User: The target is a Holliday junction resolvase from Candidatus Competibacteraceae: MTAMQRRKGKVGELELVRLLRELLGANVARNLEQSRQGGADLLGLPGWAIEVKRAARARLSEWWLQTCTQAEVTGQRPALFYRLDRQPWRVVIPVRYFAEGFENAPMWMNVETSIEVFAALVRESLP

The starting minibinder is: MKIDFIVTWSNGNHIHIIMVIEDDDSGGVKVLVEVDSLDDDDLDEVEHLVEKLLKPLTKILRRFRR

Modelled complex:
Amino acid sequence: MTAMQRRKGKVGELELVRLLRELLGANVARNLEQSRQGGADLLGLPGWAIEVKRAARARLSEWWLQTCTQAEVTGQRPALFYRLDRQPWRVVIPVRYFAEGFENAPMWMNVETSIEVFAALVRESLP
Amino acid sequence: MKIDFIVTWSNGNHIHIIMVIEDDDSGGVKVLVEVDSLDDDDLDEVEHLVEKLLKPLTKILRRFRR
């Protein structure tokens, strides 16, 4: 991984922290200890294990598997946030947490949408 | 404002739900759904899914826009 790729990832996480604080009022912060221990990339959004990817090309199947695996370790709900070059941020979350009647849906049954929609769904969703 | 959802419905199948939320204060929300070929029972289920995803969003956005 090049130094430019590491800087792009760090800048992306800081941008996302700012946006989530504005939309949710949460004390979201980067997880500075994840490099040796694993775990979620962001902290401060209760109940959610947030994975963040900033890249030129999408690797959604790989990223989603990583996101779900990490969330399972902590017993939290997975959320993948990603941004491709010259594209807006996107959020991937399981259908099971938001659609009544789909509570038993598998984790591969997911929804990709915007950060603004994610914030609205979180405010209106059951815990 | 244009908001889209991409729902993975089954292995290899996707549903692309596009919501167009009017910014001119008309109060309208247009929903465009692109799906693979489905029978009538699947259409009802898709409508229910769309309703469950739209409800909190439209309520909040209408209040927030004013």
């Amino acid at each position: 991984m090049t130094a430019m790729q590491r800087r792009k990832g760090k800048v992306g996480e800081l941008e996302l922290v700012r946006l989530l604080r504005e939309l949710l009022g949460a004390n979201v912060a980067r997880n500075l200890e994840q490099s040796r221990q694993g775990g979620a990339d962001l902290l401060g959004l209760p109940g959610w294990a947030i994975e963040v990817k900033r890249a030129a090309r999408a690797r959604l199947s790989e990223w989603w598997l990583q996101t779900c695996t990490q969330a399972e370790v902590t017993g939290q709900r997975p959320a993948l946030f990603y941004r491709l070059d010259r594209q807006p941020w996107r959020v991937v979350i399981p259908v099971r947490y938001f659609a009544e009647g789909f509570e038993n849906a598998p984790m591969w049954m997911n929804v990709e949408t915007s950060i603004e929609v994610f914030a609205a769904l979180v405010r209106e969703s059951l815990p | 404002m244009k908001i889209d959802f991409i729902v993975t419905w089954s292995n290899g199948n996707h549903i692309h739900i596009i919501m167009v939320i009017e910014d001119d204060d008309s109060g309208g929300v247009k929903v465009l759904v692109e799906v693979d070929s489905l029978d009538d029972d699947d259409l009802d289920e898709v409508e229910h899914l769309v309703e469950k995803l739209l409800k909190p969003l439209t309520k909040i956005l209408r209040r927030f826009r004013r």

Which site are we considering?

Expert: A target surface with a strand (N110 to T113), helical residues including F98 and E116 to E124, and loop residues including E100, F102 and M109. The starting binder has no reliably predicted pose. All structures and binding changes here are computed, not measured. Each step alters the parent, meaning the best binder so far.

User: Binder E45, in the helix, has no established contacts. Would E45W strengthen the grip?

Expert: No, predicted binding stays roughly where it was. The pose remains uncertain, and the parent stays.

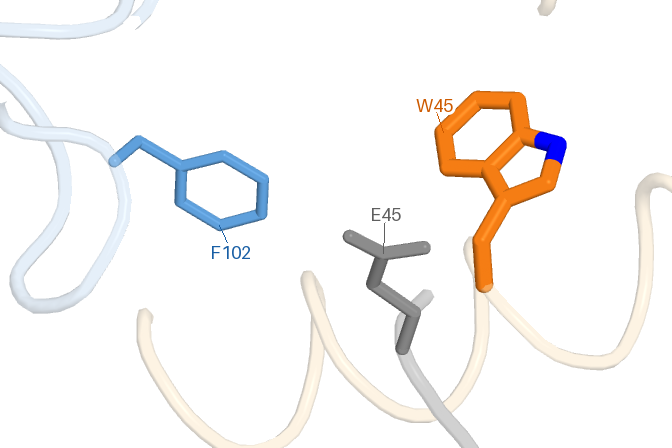
E45W near target F102, with the old side chain gray, the new one orange and target residues blue. The close-ups each come from a single predicted structure, whose polar contacts are dashed; the description keeps to bonds found in a majority of the models.

User: V7, in the first strand, also lacks known partners. Is V7A/E45R a stronger binder?

Expert: No, it is predicted to be weaker and is dropped. Without a dependable pose, neither substitution can be singled out.

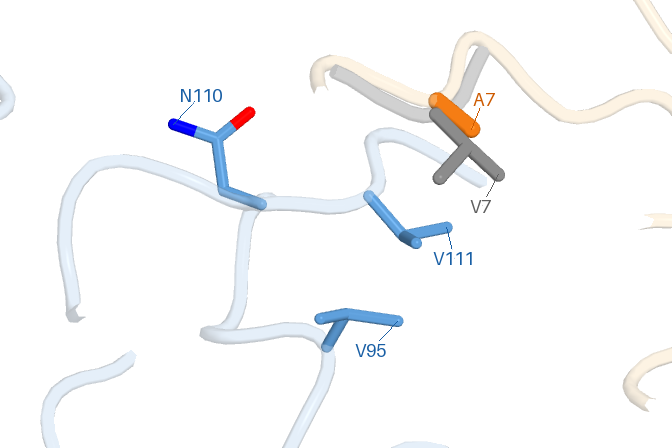
V7A with target V95, N110 and V111.

User: Say what I6L does, at another first-strand position without defined contacts.

Expert: Nothing notable in the prediction. The binder still has no clear placement, and I6 stays.

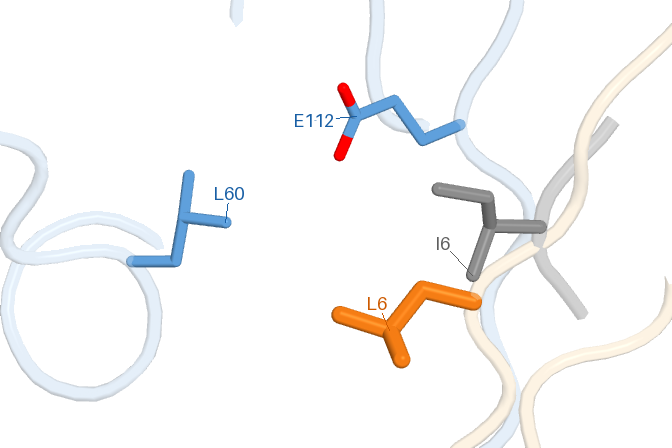
I6L with target L60 and E112.

User: Suppose helix residue K52, with no known partner, becomes arginine. Would K52R be a poorer binder?

Expert: No, it is modelled as about as good as before. The pose is unresolved, and the parent stands.

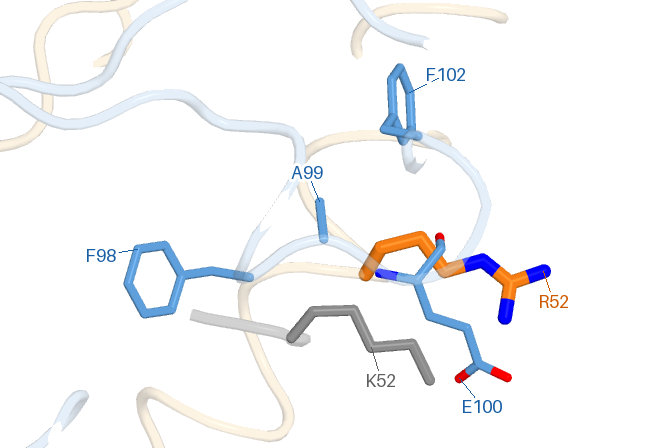
K52R with target F98, A99, E100 and F102.

User: Could I6V, shortening that unplaced isoleucine, cost some grip?

Expert: No, the predicted grip stays as before, still without a settled pose. It is not kept.

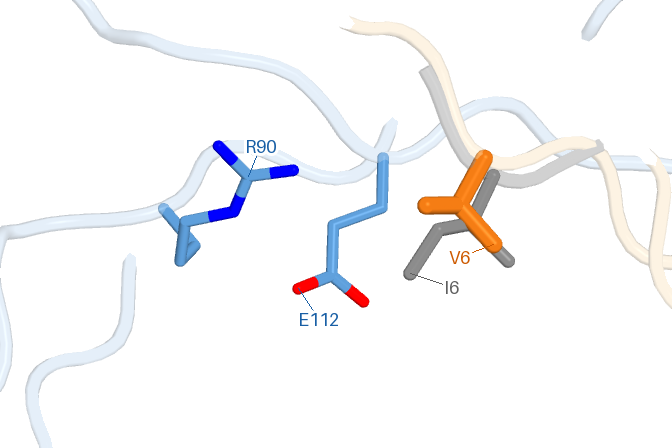
I6V with target R90 and E112.

User: Helix residue L49 has no assigned contacts either. Would L49A strengthen binding?

Expert: No, computed binding is about level, and L49 stays. With no trustworthy pose, this says little about the position.

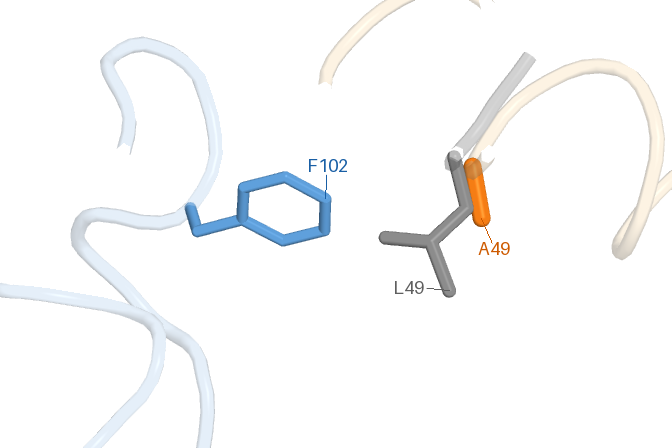
L49A near target F102, with the old binder laid onto the new pose.

User: P56 sits within the helix, without known contacts. Is P56K stronger than the parent?

Expert: Yes, it is predicted to be stronger and becomes the parent. A credible pose appears, with K56 lying against target F98 and forming a salt bridge to E124. Proline disrupts helical hydrogen bonding, so removing it may steady the helix, while lysine supplies reach and charge.

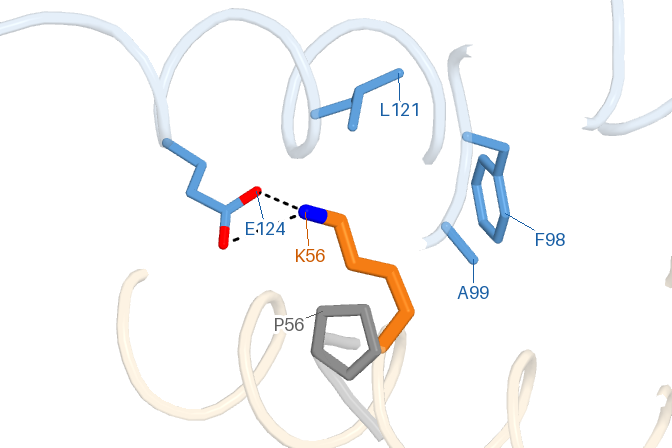
P56K with target F98, A99, L121 and E124, with the old binder laid onto the new pose.

User: K52 now rests on target F102. Say what K52R does here.

Expert: It tightens the predicted interaction and is carried forward. R52 still touches F102, and also lies along target E100, pairing with its charge and hydrogen bonding to its backbone. Binder I60 gains contact with E124, while F5 loses V117. Arginine's broad guanidinium group probably suits this loop, an advantage that may have needed a settled pose to show.

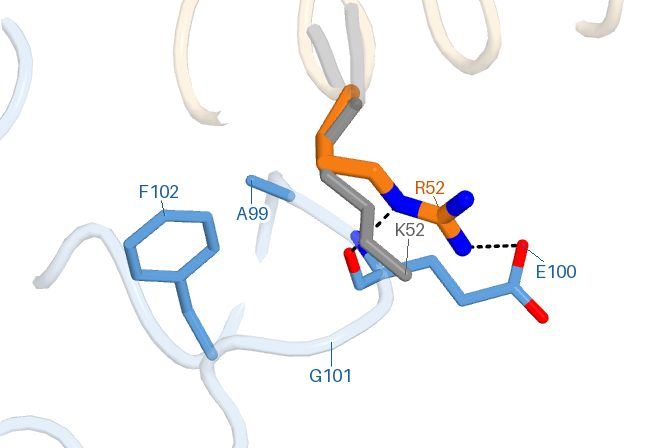
K52R with target A99, E100, G101 and F102.

User: In the first strand, F5 contacts target F98, V111 and T113, and W9 contacts M109. Suppose F5S/W9L were present. Would the binder be poorer?

Expert: Yes, far poorer in the prediction, so the pair is dropped. S5 only hydrogen bonds to T113, and L9 grazes W108 and M109. Binder D4 trades its R90 salt bridge and backbone bond to T113 for a backbone bond to R90, and R52 leaves F102. Lost hydrophobic packing is a plausible cause, though this step cannot separate the two substitutions.

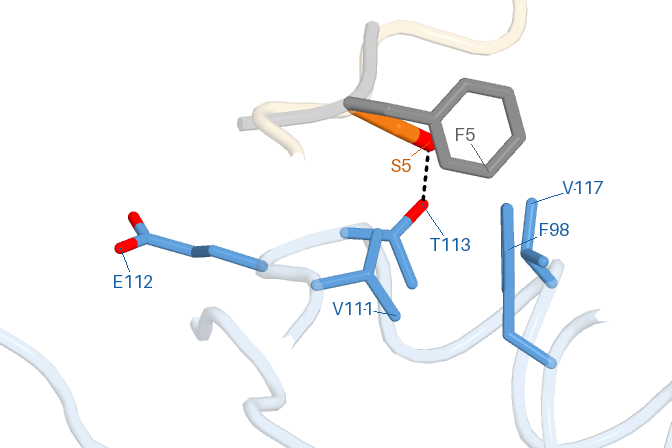
F5S with target F98, V111, E112, T113 and V117.

User: I6 now lies against target E112, and their backbones hydrogen bond. Could I6L cost some grip?

Expert: Yes, the modelled grip loosens, and I6 stays. L6 keeps the backbone bond but loses the packing. Isoleucine's branch near the backbone favors strands and may fit E112 better.

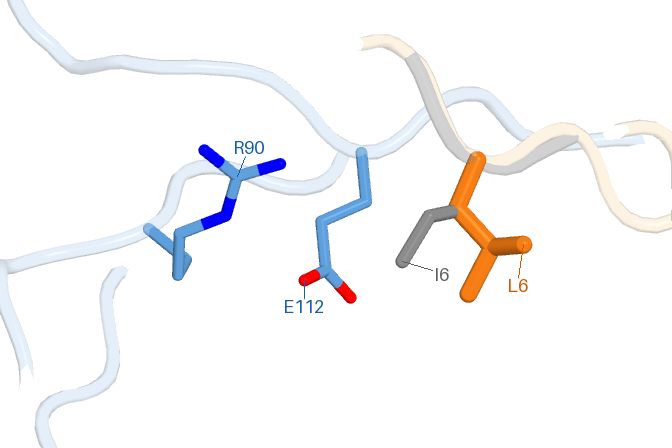
I6L with target R90 and E112.

User: L49 now touches target F102. Would L49Q strengthen the grip?

Expert: No, predicted binding is far weaker, and L49 stays. The pose becomes unreliable, probably because a polar amide is a poor replacement for leucine against an aromatic ring.

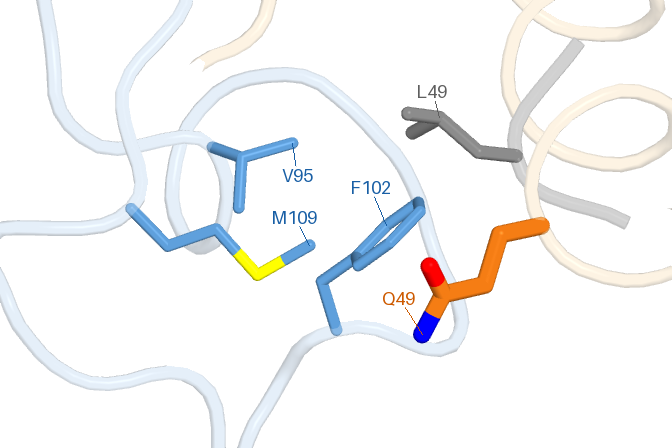
L49Q with target V95, F102 and M109.

User: Back at I6, with its packing and backbone bond to E112, is I6A stronger than the parent?

Expert: No, it is predicted to be far weaker and is discarded. No dependable pose survives. Alanine offers less bulk and less strand preference, which may undermine pairing with the target strand.

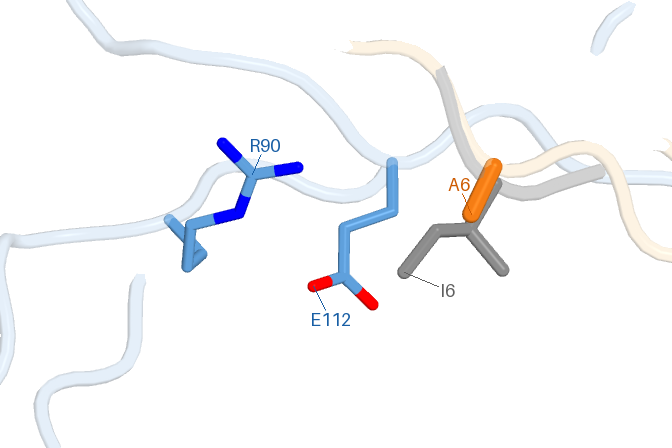
I6A with target R90 and E112.

User: Helix residue L53 sits against target F98. Say what L53I does.

Expert: Nothing notable; the predicted interaction holds, and L53 stays. I53 also meets F98, and R52 adds contact with A99. Either hydrophobic shape seems to serve.

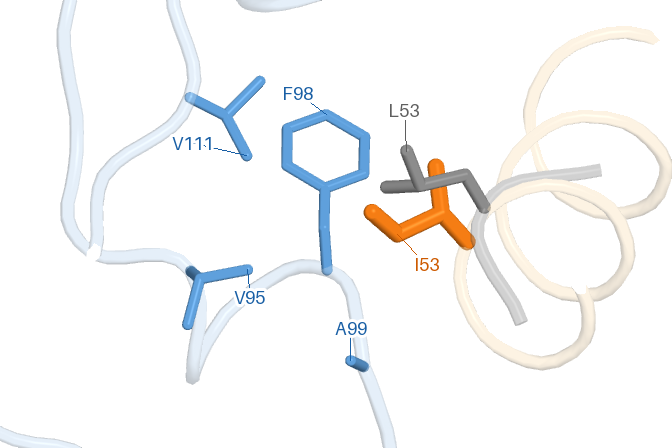
L53I with target V95, F98, A99 and V111.

User: W9 still contacts target M109. Suppose W9L came alone. Would the binder be poorer?

Expert: No, it is predicted to be better and becomes the parent. L9 only brushes W108 and M109, while binder S10 comes against M109. These contacts do not clearly explain the gain, but the result points to F5S as the likely trouble in the earlier pair.

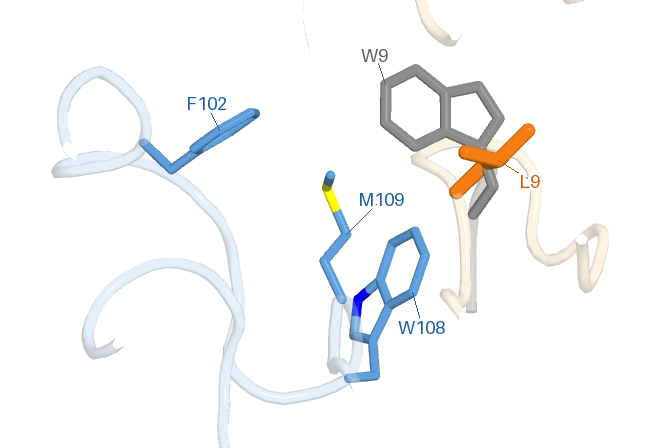
W9L with target F102, W108 and M109.

User: K56 touches target F98 and pairs with E124. Could K56L cost some grip?

Expert: Yes, the computed grip loosens, so K56 stays. L56 contacts F98 and A120 but cannot form the salt bridge. R52 loses F102 and its bond to the E100 backbone, which binder H48 picks up. Binder I60 replaces L57 against V117, and R63 nears the like-charged target R123. Lysine's length and charge may help position the helix, beyond simply replacing proline.

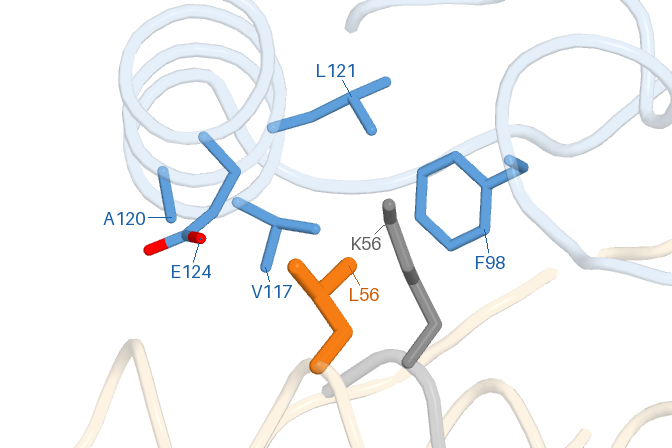
K56L with target F98, V117, A120, L121 and E124.

User: L53 still rests on target F98. Would L53I strengthen binding now that the parent has L9?

Expert: No, predicted binding stays roughly where it was. Isoleucine preserves the F98 contact, suggesting some tolerance of shape, and the parent is unchanged.

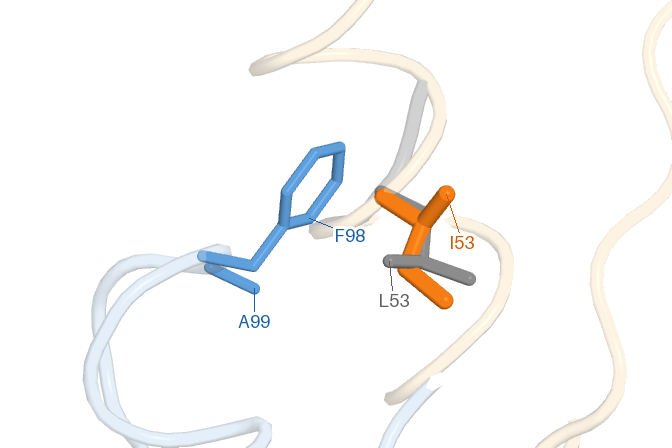
L53I with target F98 and A99.

User: D24, in the second strand, has no lasting target contact, and F64, near the helix's end, skims target A120 and R123. Is D24E/F64L stronger than the parent?

Expert: Yes, it is predicted to be stronger, and both are kept. E24 still has no steady partner, while L64 settles against target E116, V117 and A120. Binder K56 gains L121, R63 gains A120, and K59 trades contact with E124 for a salt bridge to E100. The S10 contact with M109 and the L57 contact with V117 disappear. Leucine may fit the target helix more closely than a rigid ring, but neither substitution is tested alone.

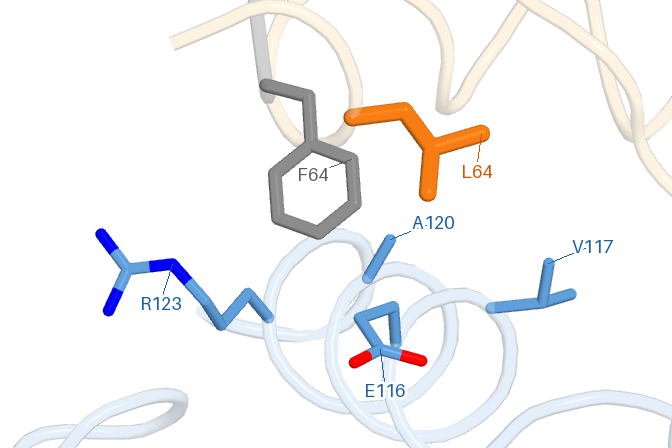
F64L with target E116, V117, A120 and R123.

User: Which design is best overall?

Expert: The one carrying W9L/D24E/K52R/P56K/F64L: MKIDFIVTLSNGNHIHIIMVIEDEDSGGVKVLVEVDSLDDDDLDEVEHLVERLLKKLTKILRRLRR

It is predicted to bind far better than the start, with a confidently modelled interface.

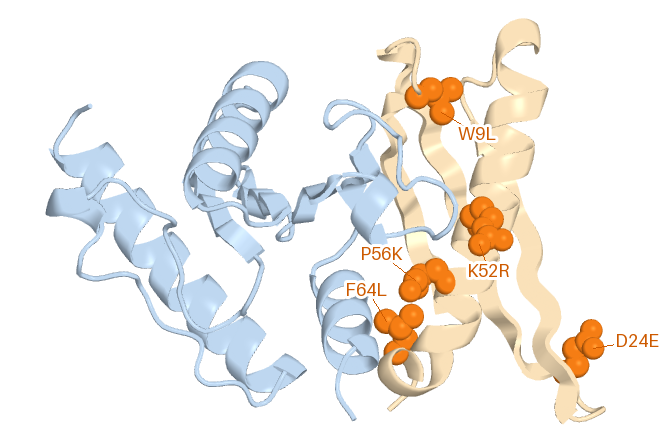
The final complex, with the target pale blue, the binder pale orange and side chains that differ from the start as orange spheres.

User: What does this target want from a binder?

Expert: The predictions favor a strand paired with the target's, plus a helix covering the neighboring hydrophobic surface. In the strand, binder I6 and T8 make backbone bonds to target E112 and N110, and D4 pairs with R90. Isoleucine is preferred over leucine or alanine at 6. Hydrophobic residues fill in alongside: F5 on F98, V111 and T113, V7 on V111, and I3 on V117.

In the binder helix, the predictions favor leucine at 49 against F102, leucine or isoleucine at 53 against F98, and arginine at 52 for the E100 loop, which K59 also reaches. Lysine is preferred at 56, although in the final model it packs against F98 and L121 without a clear E124 salt bridge. I60 and L64 cover the target helix around A120.

The predictions argue against proline or leucine at 56, glutamine at 49, tryptophan rather than leucine at 9, and probably a small polar residue at 5.